Engineer: What surface does the binder cover? The target is a YfiR family protein from unclassified Coraliomargarita, possibly a single domain, and the binder is a 65-residue minibinder.

Target sequence: MPTTIIMPRVLPWLSAFILLLNMASASHERAIIEENDGKALLIYNIAKFSVWPAGSEPEGAPFTFSLWEDAPLFAAFHNIEGLKAQGHEVLINYHTQDSFPADCKVLVIPKHQLQKFIASKNELKSRPILTVTTDMSVFDAGAMVLVDVVDDRLAFSVNLQAVKASGLEISGNLLRHARKVNF

Starting binder: DDDDDDDADAEFELLLKLINDVYQLARRYEESNGDGDADDEDFQEIIKSLLKLLFKLSNSFDNVQ

Backbone model:
């Protein structure tokens, strides 16, 4: 009789190890996906509760978000296509090339587009375009709103000086929920 | 003018809280259970569904006037 000692449970141990590696990877990927969906949802709501100059939103015109290229954020912003903001249908312009946003209400600027933002600042400065970023360096460069994760919480910060310079308003009630407000 | 500012503030506060509740739920589950079984896949679908509901809730606030 073969004493089949043992092909024992080595395979389950190796399977458990491989599974743990996959779980760590899957957990990391899940966290990134949920984080980007949360960021898009927060950006959408900040835009809904901000104020544009009178006459900026003609009847029947879309409320346009322009996204500079960042594939994870592109995927997250698909969730708001066709929804409403400021009483208008949301339109998303996905920019994969160096195009300047001509007719948008919100411009979303990822980390790797910092230099593009710096180069565009003079043209953006006095236009009523809400500039939103997910990266501190773009916010420090003059973007109006930072949306990031701090202490495992989605949060936002506001450069109120930049907001005022563009003709936009963010209400004091909204600002009370900001993590940081630069005057 | 000033008639709806309190309602808008209450709505944004609620949305910010719910966004973070869902985000924190996902994070706590990862910390507690990271064994990668079928329950994890069901949990991912629950989180995804909750986020989609928050997008729809946000949209309904804009339409309720």
């Amino acid at each position: 009789m073969p004493t089949t000692i043992i092909m024992p449970r080595v395979l389950p141990w190796l399977s458990a190890f491989i599974l743990l590696l996959n779980m760590a990877s899957a957990s990391h990927e899940r966290a990134i996906i949920e984080e980007n969906d949360g960021k898009a949802l927060l950006i959408y709501n900040i835009a809904k509760f901000s104020v544009w100059p009178a006459g900026s939103e003609p009847e029947g015109a879309p409320f346009t978000f322009s996204l500079w290229e960042d594939a994870p954020l592109f995927a997250a912003f698909h969730n708001i296509e066709g929804l409403k903001a400021q009483g208008h249908e949301v339109l998303i312009n996905y920019h994969t090339q160096d195009s300047f946003p001509a007719d948008c209400k919100v411009l979303v600027i990822p980390k790797h587009q910092l230099q593009k933002f710096i180069a565009s600042k003079n043209e953006l400065k006095s236009r009523p375009i809400l500039t939103v970023t997910t990266d501190m360096s773009v916010f420090d460069a003059g973007a109006m709103v930072l949306v990031d994760v701090v202490d495992d919480r989605l949060a936002f910060s506001v450069n109120l000086q930049a907001v005022k310079a563009s003709g936009l308003e963010i209400s004091g009630n909204l600002l009370r929920h900001a993590r940081k407000v630069n005057f | 003018d000033d008639d709806d500012d309190d309602d808008a503030d209450a709505e944004f506060e609620l949305l910010l809280k719910l966004i973070n509740d869902v985000y924190q739920l996902a994070r706590r589950y990862e910390e507690s259970n990271g064994d990668g079984d079928a329950d994890d896949e069901d949990f991912q679908e629950i989180i995804k569904s909750l986020l989609k509901l928050l997008f729809k809730l946000s949209n309904s606030f804009d339409n309720v006037q």

Analyst: Its two helices cover the target's helical face around L41, L42, N45 and F49, reaching L154 and H177 on one side and the stretch from N79 to G87 on the other. All structures and binding outcomes here are computed, not measured.

Engineer: The first trial changes the binder with I19P, Q44P and L54I. I19 and L54 rest against target L41, and Q44 against target R30. What happens?

Analyst: A large predicted loss, with no reliable pose. Proline lacks a backbone hydrogen-bond donor, so placing one in each helix probably disrupts both, though L54I may contribute.

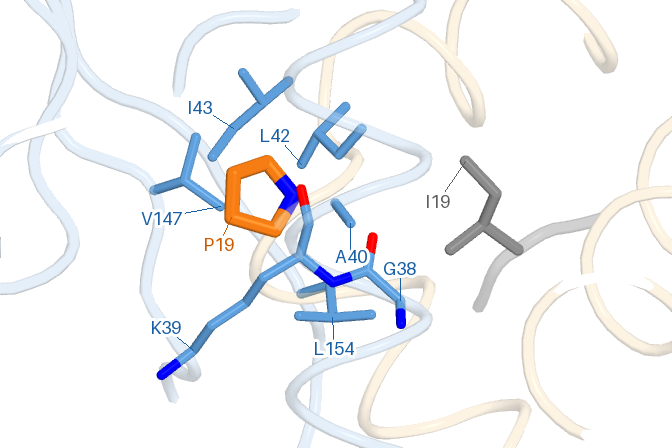
I19P laid onto the earlier pose near target G38, L42 and L154, with the old side chain gray, the new orange and target residues blue. These views use one predicted model apiece and draw its polar contacts as dashes; the text follows the consensus of the predictions, so the two can differ.

Engineer: Next come I19T, F61L and V64P. I19 touches target L41, F61 grazes target K48, and loop residue V64 has no lasting contact.

Analyst: These are predicted to improve binding and become the running best. T19 still meets target L41, L61 grazes K48, and P64 stays free. The contacts don't explain the gain.

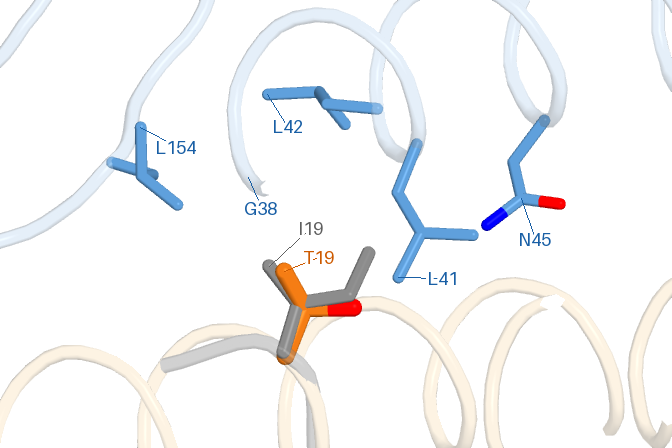
I19T beside target G38, L41, L42 and N45.

Engineer: What about E30Y, E41D and Q65R? Binder E30 brushes target R30, while E41 and Q65 make no steady contact.

Analyst: This trial comes out ahead in the prediction and is carried forward. Y30 brushes target A31, and D41 stays free. R65 forms a backbone-to-backbone hydrogen bond with target Q86, which binder D62 now also touches. A better-anchored tail may help, but no change is isolated.

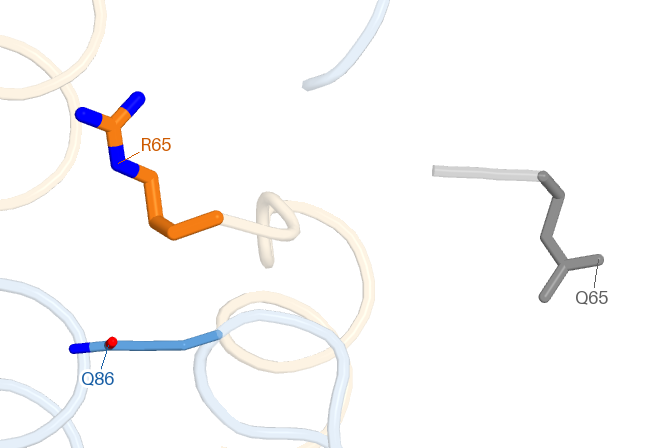
Q65R near target Q86, with the old binder laid onto the new pose.

Engineer: Now N20W, F55Q and N63A. N20 lies against target R153 and L154, hydrogen-bonding to the latter's backbone. F55 covers target A40, L41, N79 and I80, and N63 skims target Q86 and G87.

Analyst: Predicted binding falls sharply, and no convincing pose emerges. Tryptophan probably cannot reproduce asparagine's hydrogen bond in that space, while glutamine puts a polar group on a largely greasy patch. Either could suffice.

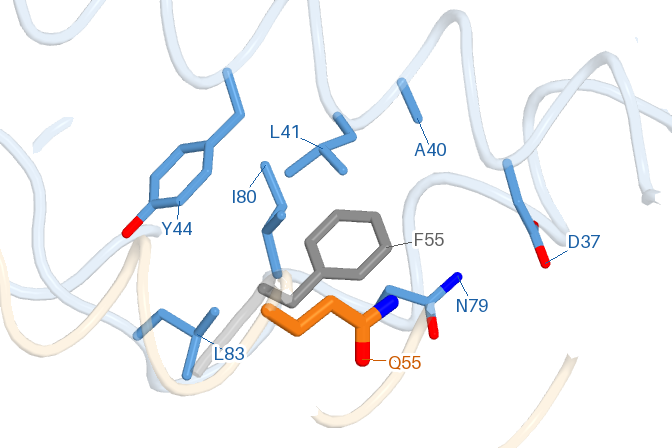
F55Q laid onto the earlier pose near target A40, L41, N79 and I80.

Engineer: And L16K, Q24R and D62E? L16 contacts target L42 and H177, and Q24 grazes target D152 and R153. D62 salt-bridges to target K48, lies along K84 to Q86, and hydrogen-bonds to the backbone of Q86 and G87.

Analyst: They are predicted to impair binding severely, leaving the pose uncertain. Lysine may bury a charge against target L42, and glutamate, though still acidic, may overshoot the loop's backbone.

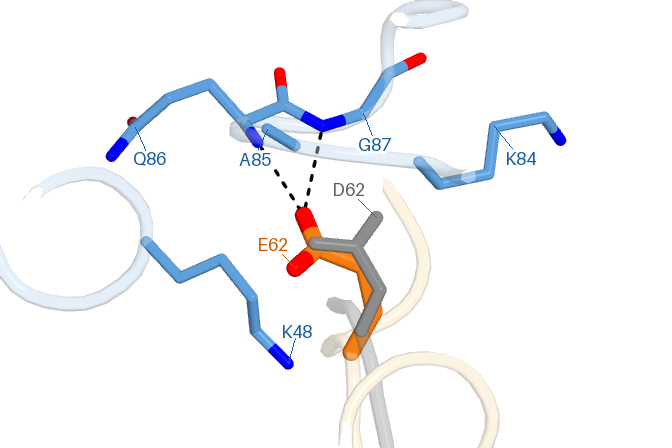
D62E beside target K48 and K84 to G87.

Engineer: Then L16P, A26V and L53Y. Only L16 has steady contacts, with target L42 and H177.

Analyst: The variant falls far behind in the prediction, without a dependable pose. Proline probably distorts the first helix. Like lysine, it also removes leucine's hydrophobic fit, although neither is tested alone.

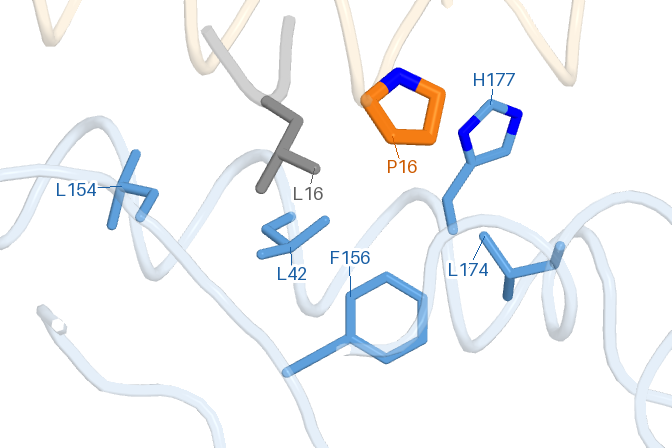
L16P near target L42, L154 and H177.

Engineer: How do L14W, N20Y and D40Y fare? L14 has no steady target contact, N20 bonds to the backbone of target L154, and D40 brushes target R30.

Analyst: The predicted loss is large, and the binder finds no clear placement. A ring at binder position 20 may crowd the target strand and forfeit the hydrogen bond, but the other bulky changes could matter too.

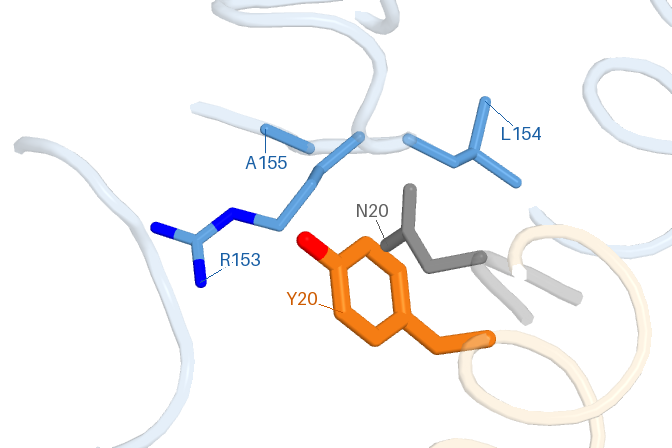
N20Y beside target R153, L154 and A155.

Engineer: Another trial combines N20Y with S49P and D62N. N20 holds target L154, S49 has no steady partner, and D62 grips target K48 and the Q86 loop.

Analyst: Together they are predicted to impair binding greatly, with no trustworthy pose. Each is suspect: a ring at position 20, a proline within the second helix, and removal of the charge that pairs with target K48.

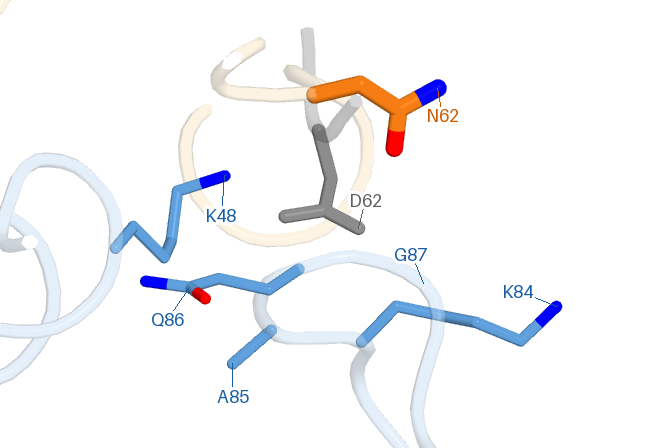
D62N laid onto the earlier pose near target K48 and K84 to G87.

Engineer: What of Y23F, R28D and S49D? Y23 hydrogen-bonds to target E35 and touches V149, D152 and L154. R28 and S49 lack steady contacts.

Analyst: Predicted binding is about level, so the running best stays. The pose shifts, and F23 meets target E35, G38 and L154, while both aspartates stay free. Binder R27 gains a hydrogen bond to the backbone of target D152, and binder L16 leaves target H177. The tyrosine hydroxyl seems dispensable, unless the new bond compensates.

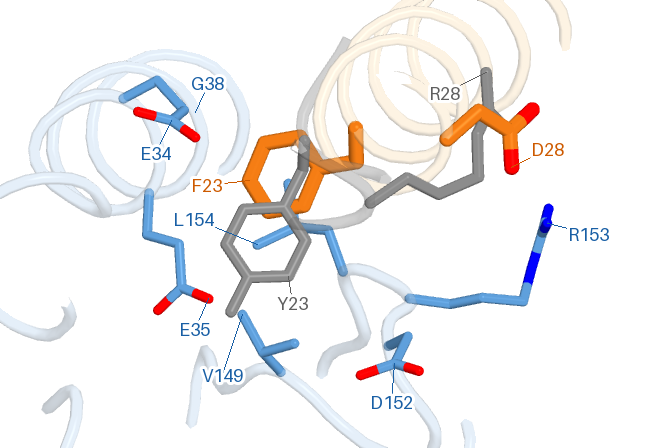
Y23F and R28D, with target E35, G38, D152 and L154.

Engineer: Next, Y29Q and L54F. Y29 has no lasting target contact, and L54 sits against target L41.

Analyst: A large predicted loss follows, with the pose unresolved. Phenylalanine may fit poorly against target L41, or Y29 may support the binder's own fold. Isoleucine at 54 also accompanies a loss, so leucine's shape could matter, but that evidence is confounded by prolines.

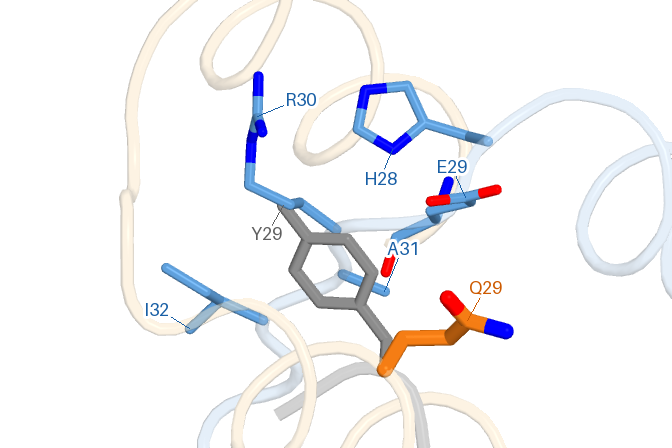
Y29Q near target H28 to I32.

Engineer: What do Y23L and Q44A do? Y23 bonds to target E35 and contacts V149, D152 and L154, while Q44 grazes target E34.

Analyst: They give a predicted gain and make the new running best. L23 nestles against target E34 and L154, and A44 brushes R30 and E34. Binder D40 gains a hydrogen bond to target S27 and binder F55 reaches target L83, although binder L16 loses target H177. Smaller side chains may let the helices settle better. Tyrosine, phenylalanine and leucine all touch target L154, suggesting that hydrophobic contact is what counts here.

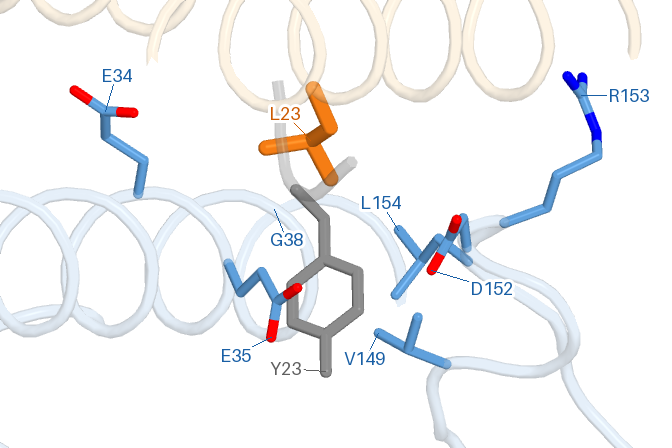
Y23L beside target E34, E35 and L154.

Engineer: Now D5N, F12L and L61W. D5 skims target N173 and L61 target K48. F12 is surrounded by target L42, N45, I46, F49, F156, L174 and H177.

Analyst: This comes out behind in the prediction. L12 keeps only target F49, L174 and H177, N5 still skims N173, and W61 has no steady contact. Binder L15 picks up target L41, but binder T19 loses target G38, and binder D62 stops packing against target A85 and Q86. Leucine probably underfills the pocket, though the other changes may share responsibility.

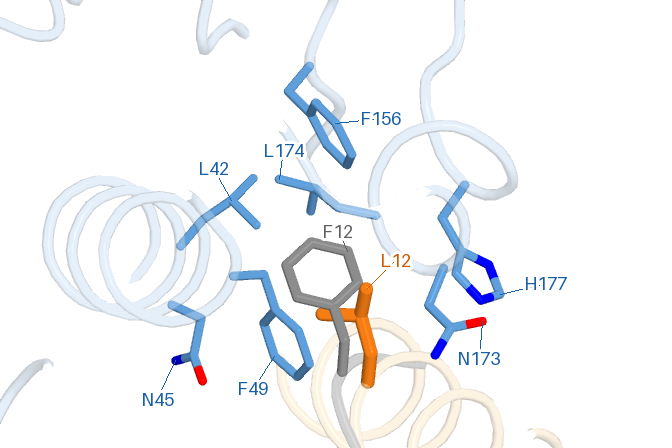
F12L among target L42, F49, F156, L174 and H177.

Engineer: And A26Y, S58E and R65E? A26 grazes target E34, and R65 touches target Q86. S58 lies against target Y44 and hydrogen-bonds to N45 and K48.

Analyst: The prediction puts this far behind, with no credible pose. Although target K48 could welcome an acid, glutamate is probably too long for the space serine occupies. The other changes cannot be ruled out.

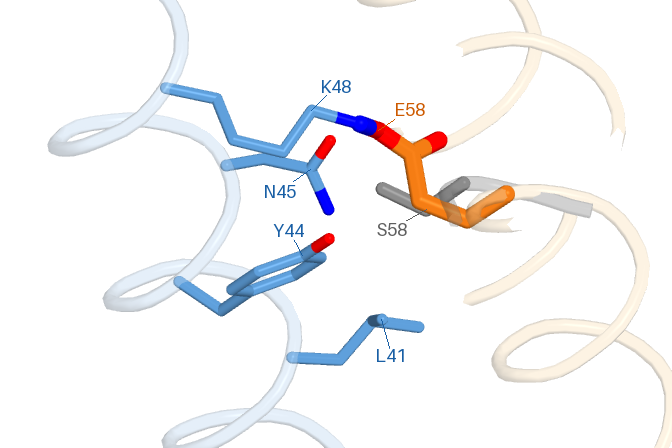
S58E beside target L41, Y44, N45 and K48.

Engineer: Take A8D, D9A and G34P. A8 touches target F49. D9 contacts target N173, salt-bridges to R176 and hydrogen-bonds to H177. Loop residue G34 brushes target S27.

Analyst: Predicted binding is essentially unchanged, and the running best stands. D8 still meets target F49, A9 keeps only N173, and P34 skims A24 and S27. D9's polar bonds may be worth little at this edge of the site, unless another change offsets their loss.

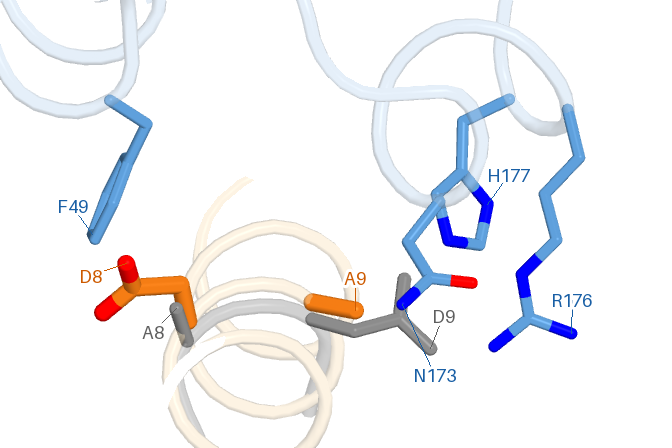
D9A and A8D near target F49, N173, R176 and H177.

Engineer: What about L15H, A26Y and N59F? L15 rests on target N45, and A26 grazes target E34. N59 touches target L83 and hydrogen-bonds to the backbone of K84.

Analyst: They are predicted to impair binding heavily. H15 only skims target N45, and F59, lacking the hydrogen bond, only brushes Y44 and K48. Y26 reaches target R30, A31 and E34, but binder Y30 loses its hold on target E34, and binder T19 loses target G38. Y26 may displace Y30, and the weakened contacts at 15 and 59 probably add to the cost.

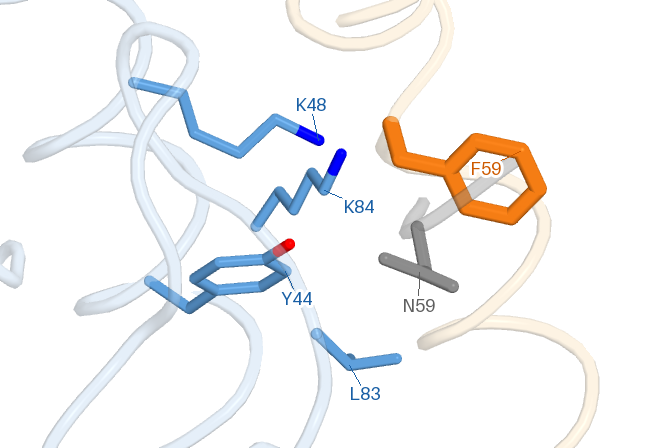
N59F near target Y44, K48, L83 and K84.

Engineer: Which design is best overall?

Analyst: The one carrying I19T, F61L, V64P, E30Y, E41D, Q65R, Y23L and Q44A. Its predicted binding is far better than the starting design's, and its interface is confidently modelled.

Final binder: DDDDDDDADAEFELLLKLTNDVLQLARRYYESNGDGDADDDDFAEIIKSLLKLLFKLSNSLDNPR

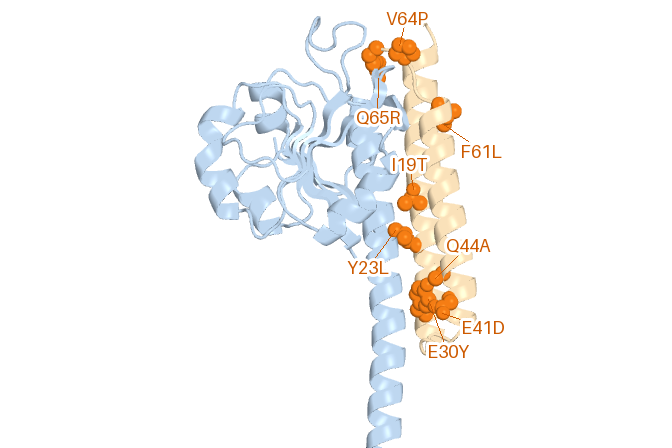
The whole final complex, with the target pale blue, the binder pale orange and the changed side chains as orange spheres.

Engineer: So what does this target want from a binder?

Analyst: The predictions favor a hydrophobic centre, with the caveat that changes are always tested in groups. Binder F12 supplies an aromatic ring for the pocket around target F49 and F156. Binder L16, T19, L54 and F55 cover target L41 and L42, and a compact hydrophobic side chain at 23 suits target L154.

Around that centre, they favor short polar side chains: binder N20 and N59 for the backbones of target L154 and K84, binder S58 for target N45 and K48, and binder D62 for target K48 and the Q86 loop. In the final model, binder R27 also pairs with target E35 and D152, binder D41 with target R30, and binder Y30 with target E34.

Binder positions 8, 9 and 28 look tolerant, as do the loop sites tried with proline. The predictions argue against prolines within helices, a charge at 16, a smaller side chain at 12, tyrosine at 26, and bulkier replacements for those short polar anchors.